# Mutating a minibinder against a bacterial peroxiredoxin

The target was a bacterial peroxiredoxin.

Target sequence: MEQTKKPYRYCIFLHSGSYDRVFQAMSISNVVLATGGEVHIFFSYGALRRLVKGRTDDAVIEGEPAFFKAEIEKNIARGTIDSITEMIDMARRFGRFRIYACTGSMAILNIARDELIDAVDQSMGLVSFLQLVKDADQVLYI

Starting binder: GKEELERKLEYAKKAVAQRIALEEFVRESEFKNEKVKEAVLQIVRGMREYDEELVKKLEEEIRALS

Co-folded model of the target and the binder:
């Protein structure tokens, strides 16, 4: 059978802003993209903070002591792990990766569009994101 | 202060109502993959539960100021 031209669609609901959770979401995204799929990722609440300029790589794991911050920063500096920014940059090079900022969360958290990193493709509400999800092959909640 | 907490409470209550309506919208919608639809329903319920906990927490904080 000939391969269809429509890429396999993952839609990710990213709620947690914890470094380990966001790292996992980006790792999954890069694997999906590298294998020919497409990724639409919706950042809400805690995760939305990662889209604020200067906050993307904050080495914070929710509920963990501050010493994990130093270990994460050290390993990023050594090159043993990628930063979230580096993983976003890698994902964007595939051209099938889209980042969406939740407008509801922006309103609750008092975050303006001009505070967001340039990598954000669009701000939208959950109902609008669900139009993309209706055609998804896989959905994840992180 | 108290006024800010009351504004946040208003938004959280509105969010709960919106999640209830959203769940019905999802049920009535056609999805390419029925397993995805089931997962989305669970996600929306989880969002509602999160917002309900936020309402409860904000109400407690406001009461503590009176």
């Amino acid at each position: 059978m000939e391969q269809t031209k429509k890429p396999y669609r993952y839609c990710i609901f990213l709620h947690s802003g914890s470094y380990d959770r966001v790292f996992q979401a980006m790792s999954i995204s890069n694997v999906v993209l590298a294998t020919g799929g497409e990724v639409h990722i919706f950042f809400s609440y805690g995760a939305l903070r990662r889209l604020v300029k200067g906050r993307t790589d904050d080495a914070v794991i929710e509920g963990e002591p501050a010493f994990f911050k130093a270990e994460i920063e050290k390993n990023i500096a050594r090159g043993t792990i990628d930063s979230i920014t580096e993983m976003i940059d890698m994902a964007r090079r595939f051209g099938r990766f889209r980042i969406y900022a939740c407008t509801g969360s922006m309103a609750i958290l008092n975050i303006a569009r001009d505070e967001l990193i340039d990598a954000v493709d669009q701000s939208m509400g959950l109902v609008s994101f669900l139009q993309l999800v209706k055609d998804a092959d896989q959905v994840l909640y992180i | 202060g108290k006024e800010e907490l009351e504004r946040k409470l208003e938004y959280a209550k509105k969010a709960v109502a919106q999640r209830i309506a959203l769940e019905e919208f999802v049920r009535e919608s056609e999805f390419k993959n029925e397993k995805v639809k089931e997962a989305v329903l669970q996600i929306v319920r989880g969002m509602r539960e999160y917002d309900e906990e936020l309402v409860k927490k904000l109400e407690e904080e406001i009461r503590a100021l009176s």

All structures and effects on binding below came from computational prediction, not from measurement.

## L22R and Y50D

Once L22R and Y50D were in the sequence, predicted affinity was lower than for the starting design, which remained the reference. Binder L22, in helix 1, had rested against target L126 and L130, while Y50, in helix 2, lay against target H15 and Y45. The variant could not be placed reliably. Both mutations put a charge where a largely nonpolar side chain had made contact, so either could have been responsible.

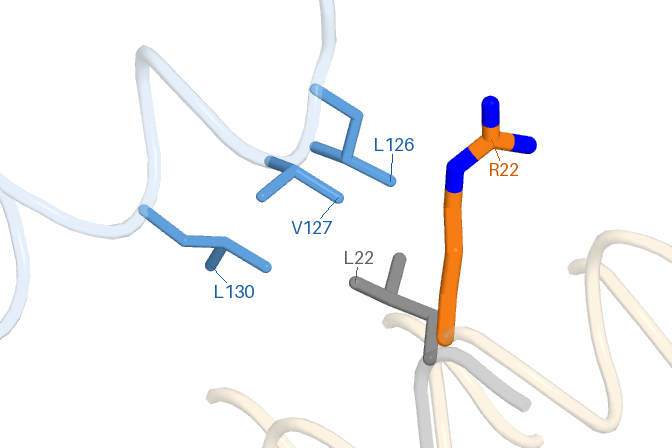
L22R beside target L126, V127 and L130, with the old side chain gray, the new one orange and the target's residues blue. Throughout, dashed lines are the polar contacts of just the one model drawn; some don't hold up in repeat predictions, and the text doesn't count them.

## E30D and Y50L

As a result of E30D and Y50L, computed affinity decreased, and both were dropped. E30, in the binder's loop, had only grazed target K134, so losing the Y50 ring beside target H15 and Y45 seemed the likelier cause. Leucine is hydrophobic but has neither a flat face nor a hydroxyl. With no dependable pose, this remained an inference.

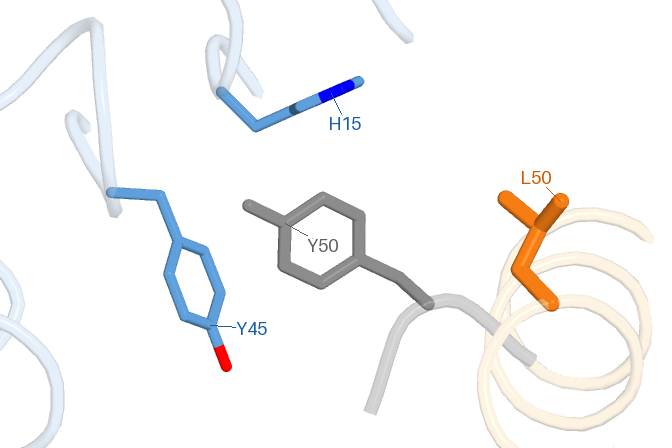
Y50L near target H15 and Y45.

## L22Y and F25R

The L22Y/F25R variant was set against the reference, and its predicted binding was indistinguishable, so it was not adopted. Y22 kept the contacts with target L126 and L130, added V127 and hydrogen-bonded to the L126 backbone. Along helix 1, R25 lay against target V127, whereas F25 had met K134. Binder V26 and V40 also gained contacts, with target L130 and V139 respectively. Extra contacts evidently did not guarantee a better design.

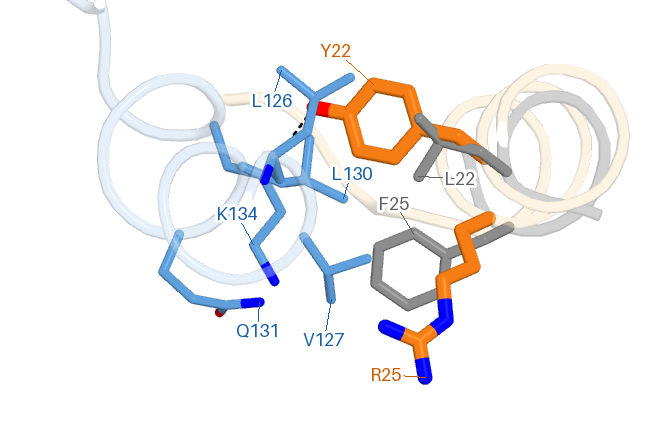
L22Y and F25R with target L126, V127, L130, Q131 and K134.

## R19F and M47F

With R19F and M47F in place, modelled affinity was lower, and the reference stayed. Position 19 in helix 1 only brushed target Y45 and L126, before and after. In helix 2, F47 retained methionine's contacts with target F13 and L126 and added H15 and Y141. The contacts did not explain the decline, though a rigid ring may have fitted less comfortably than flexible methionine.

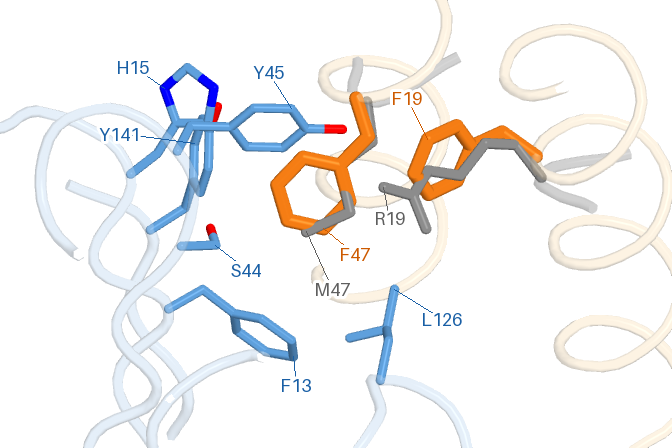
M47F and R19F among target F13, H15, Y45, L126 and Y141.

## V36I and M47F

V36I and M47F together decreased predicted affinity and were discarded. Binder V36, in helix 2, had sat against target V139, and M47 against F13 and L126. Both replacements were bulkier, so crowding was plausible, but the model gave no trustworthy complex in which to check. M47F had now been part of two setbacks without being tested alone.

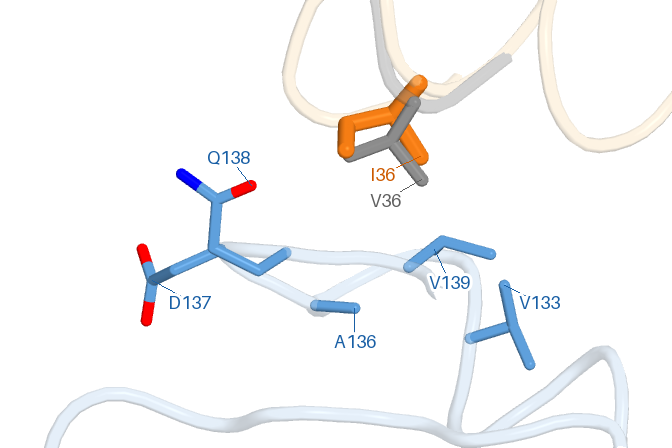
V36I next to target V133 and A136 through V139.

## F31L and K32N

Compared with the reference, the F31L/K32N variant had far inferior predicted binding and was set aside. In the binder's loop, F31 had covered target V133 and K134. K32 had made a backbone-to-backbone hydrogen bond with target K134, leaned on D135 and formed a salt bridge with D137. No reliable pose emerged. Leucine offers less surface and asparagine has no charge, so a loop anchor was probably weakened.

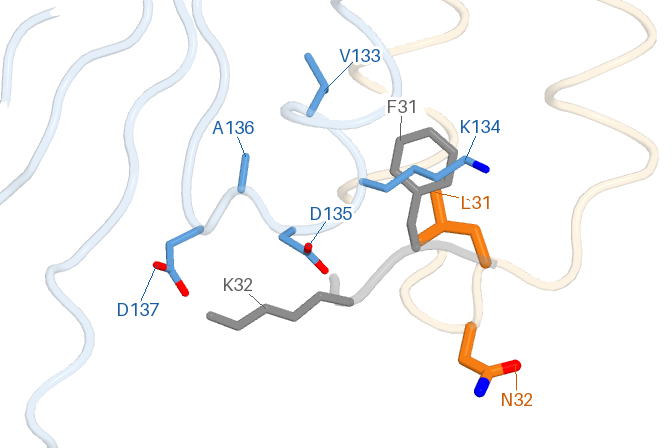
K32N and F31L, overlaid on the earlier design's pose, by target V133 through D137.

## V36P and I43V

Once V36P and I43V were introduced, expected affinity was much lower, and neither was kept. These helix 2 positions had faced target strand residues, V36 meeting V139 and I43 meeting F13 and Y141. The variant's placement was uncertain. Proline could have distorted the helix, and the shorter valine could have left a gap beside the aromatic rings.

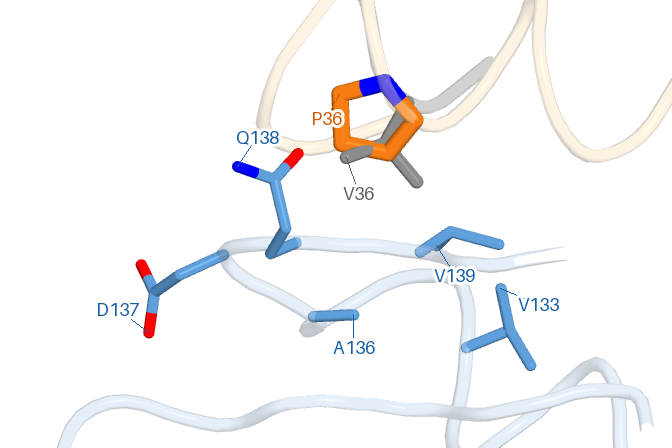
V36P near target V133 and A136 through V139.

## E30V and K32Y

As a result of E30V and K32Y, predicted affinity decreased, leaving the reference unchanged. The model found no convincing arrangement on the target. Binder E30 had contributed little direct contact, whereas tyrosine at 32 could not reproduce the salt bridge to target D137. Losing that charge was a reasonable explanation, and it also fitted K32N.

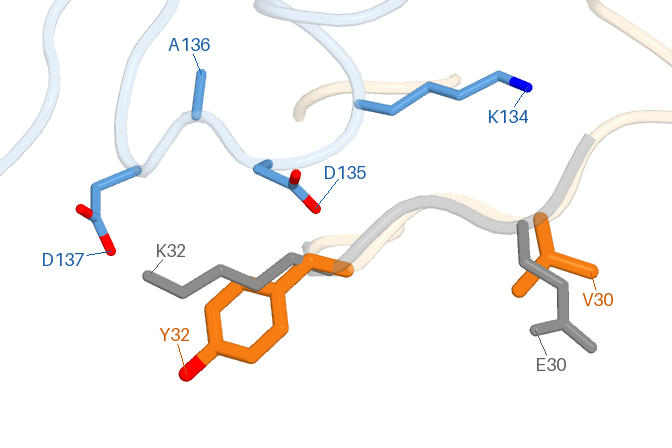
K32Y and E30V alongside target K134 through D137.

## F25L and R27K

The F25L/R27K variant was set against the reference, and its predicted binding was superior, making it the new reference. Binder F25 had rested on target K134, while L25 made only glancing contact with V127 and L130. Position 27, also in helix 1, had no persistent target contact as arginine or lysine. Nothing in these contacts accounted for the gain.

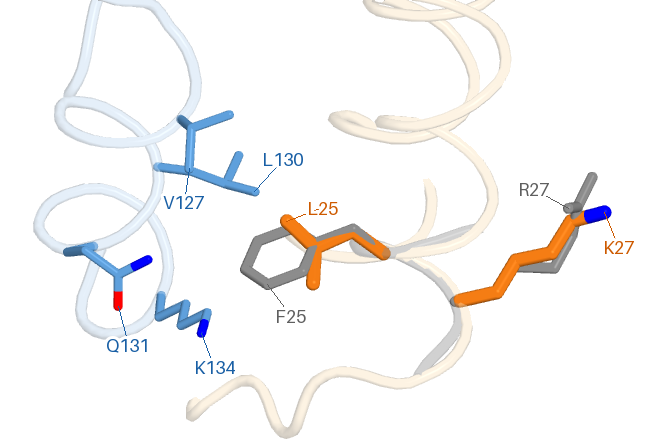
F25L and R27K with target V127, L130, Q131 and K134.

## R19K and L25Y

With R19K and L25Y added, computed affinity was much higher, and both were carried forward. Binder K19 settled against target L126, which arginine had only skimmed. Y25 replaced leucine's slight contacts with hydrogen bonds to target Q131 and K134, and also lay against K134. Tyrosine can pair its hydroxyl with polar groups while its ring covers a lysine's hydrocarbon stem. That plausibly helped, but the closer contact at 19 may have mattered too.

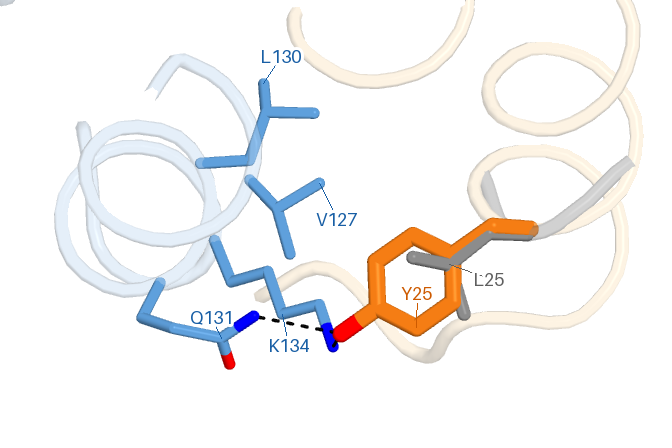
L25Y beside target V127, L130, Q131 and K134.

## A12V and L22G

A12V and L22G increased predicted affinity, and this variant became the reference. In helix 1, V12 reached target I108, where alanine had made no lasting contact. G22 gave up leucine's packing against target L126 and L130, keeping only a faint touch on V127 and L130.

Meanwhile, binder Y25 lost its hydrogen bond to target Q131 but came to lie against V127, L130 and Q131, and binder V36 lost contact with target Q138. Removing the leucine may have let Y25 settle differently, although the new hydrophobic contact at 12 could equally have explained the gain.

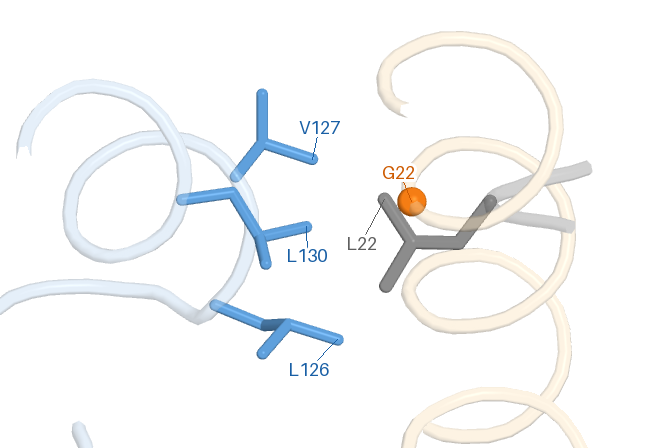
L22G next to target L126, V127 and L130.

## K8M and Y50F

Against the updated reference, the K8M/Y50F variant showed far inferior predicted binding and was rejected. Binder K8, in helix 1, had scarcely reached target I108. Y50F preserved the ring that had faced target H15 and Y45, removing only its hydroxyl, yet no credible pose remained. The hydroxyl may have mattered, although no hydrogen bond from it to the target had been identified.

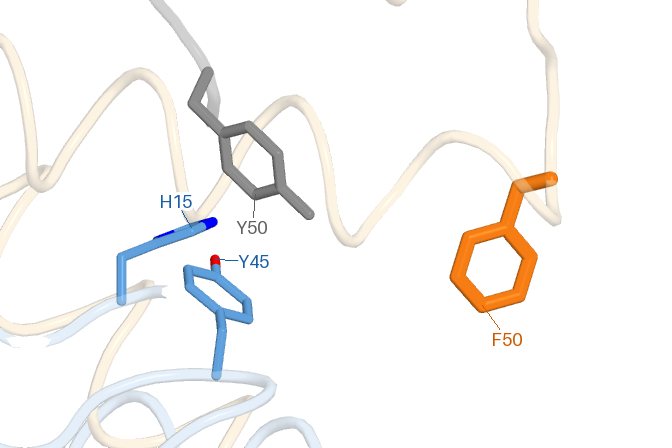
Y50F, superimposed on the earlier design's pose, with target H15 and Y45.

## Q18E and Y50F

Once Q18E and Y50F were in the sequence, predicted affinity was again much lower, and the reference stood. Binder Q18, in helix 1, had lightly touched target G125, L126 and V127, a nonpolar stretch where a charge might be unwelcome. The complex was again poorly defined. Two large losses with different partner mutations pointed toward Y50F, without isolating it.

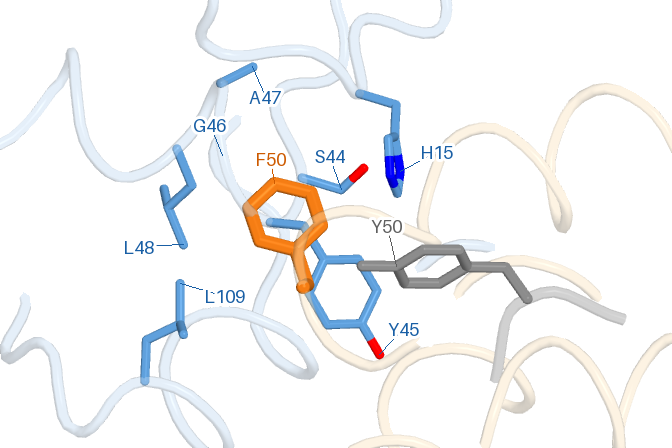
Y50F, overlaid on the earlier design's pose, near target H15, S44 through L48, and L109.

## Y25F and A39V

After Y25F and A39V, modelled affinity held about level, so the reference was retained. Binder F25 kept tyrosine's contacts with target V127, L130 and Q131 and added K134. In helix 2, V39 met target V139 more fully than alanine had. Unless the two effects cancelled, the hydroxyl at 25 was dispensable in this background.

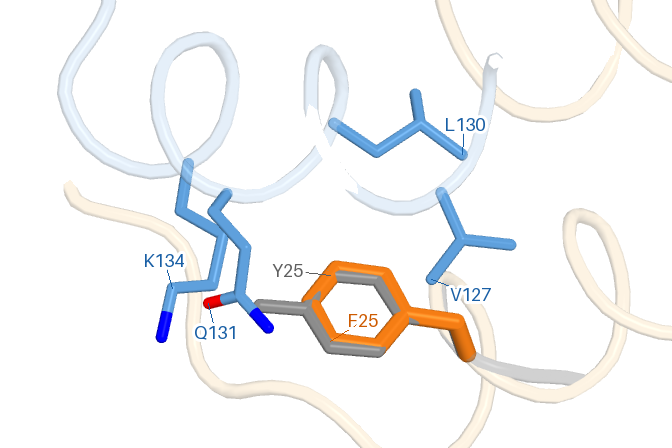
Y25F among target V127, L130, Q131 and K134.

## V26W and I43P

The V26W/I43P variant was compared with the reference, and its predicted binding was far inferior, so it went no further. Binder V26, in helix 1, had contacted target L130, and I43 had nestled against F13, V139 and Y141. No pose could be trusted. Tryptophan may have been too large, while proline in the middle of helix 2 would remove a backbone hydrogen bond as well as hydrophobic reach.

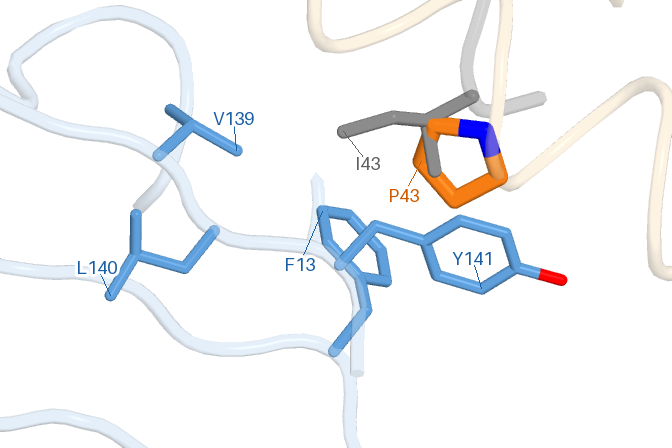
I43P beside target F13, V139, L140 and Y141.

## R7Y and K19M

With R7Y and K19M present, expected affinity was much lower, and both were abandoned. Binder R7, in helix 1, had hydrogen-bonded to the backbone of target A107, and K19 had lain along L126. The variant had no well-defined placement. Tyrosine may have been unable to mimic arginine's long, flexible donor, but both mutations also removed positive charge, and their effects could not be separated.

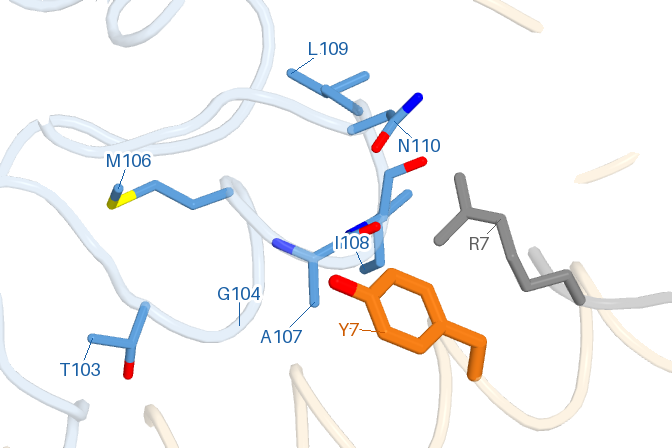
R7Y, superimposed on the earlier design's pose, near target A107 and its neighbors from T103 to N110.

## K8F and D51E

As a result of K8F and D51E, predicted affinity decreased, and neither was retained. Binder F8 touched target I108 as marginally as lysine had. In helix 2, E51 preserved aspartate's hydrogen bond and packing with target Y45, but binder L54 lost its contact with that ring. The longer acid may have held Y45 at a less favorable distance from the helix.

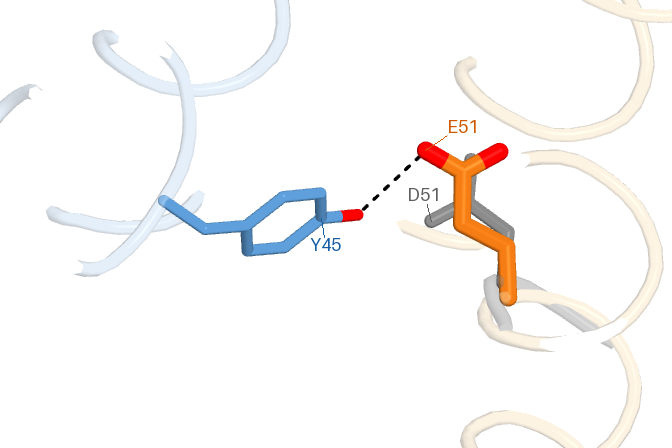
D51E with target Y45.

## V36I and D51I

Set against the reference, the V36I/D51I variant had far inferior predicted binding and was not kept. Binder I36 extended its contacts from target V139 to D137 and Q138. I51 still touched target Y45 but could not hydrogen-bond to it, and binder L54 again lost that contact. The missing bond could explain a larger drop than with D51E, though V36I had also appeared in an earlier loss.

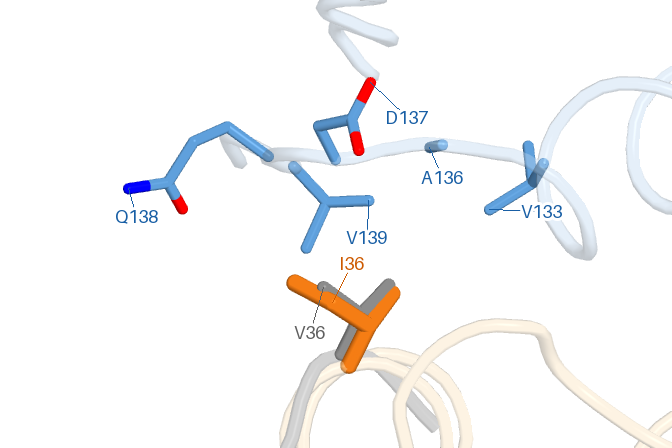
V36I alongside target V133 and A136 through V139.

## What the predictions favored

The best design was the A12V/L22G variant, which carried A12V, R19K, L22G, F25Y and R27K relative to the start. Its predicted binding was far better than the starting design's, and its interface was modelled with confidence.

Final binder: GKEELERKLEYVKKAVAQKIAGEEYVKESEFKNEKVKEAVLQIVRGMREYDEELVKKLEEEIRALS

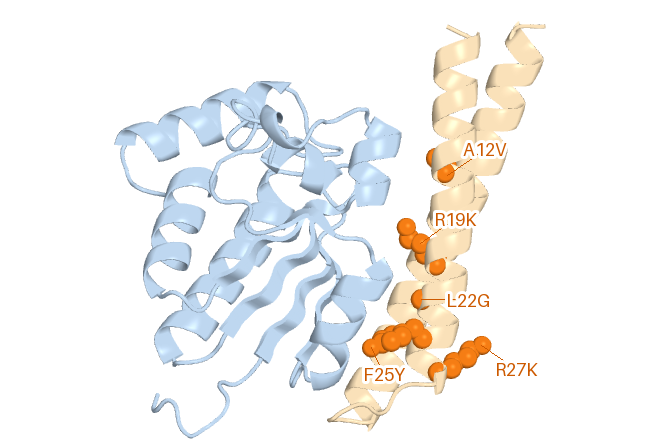
The whole final complex, with the target pale blue, the binder pale orange and side chains that differ from the start as orange spheres.

Because mutations came in pairs, each preference was an inference. In binder helix 1, the predictions favored arginine at 7 for the backbone of target A107, Y11 and a small hydrophobic residue at 12 against target I108, and lysine at 19 along target L126. With glycine at 22, either tyrosine or phenylalanine at 25 suited target V127, L130 and Q131, with binder V26 also meeting L130.

In the binder's loop, they favored an aromatic ring at 31 against target V133 and K134, and a positive charge at 32 for target D137.

In helix 2, they favored aliphatic side chains at 36, 40, 43 and 44 and flexible methionine at 47, covering the hydrophobic surface of target F13, L126, L130, V133, V139 and Y141. Around target Y45, they preferred binder tyrosine at 50, a short hydrogen-bonding aspartate at 51 and leucine at 54.

The changes to avoid, on these predictions, were proline in helix 2, extra bulk at 26, 36 or 47, loss of positive charge at 7, 19 or 32, and even conservative replacements of binder Y50 or D51.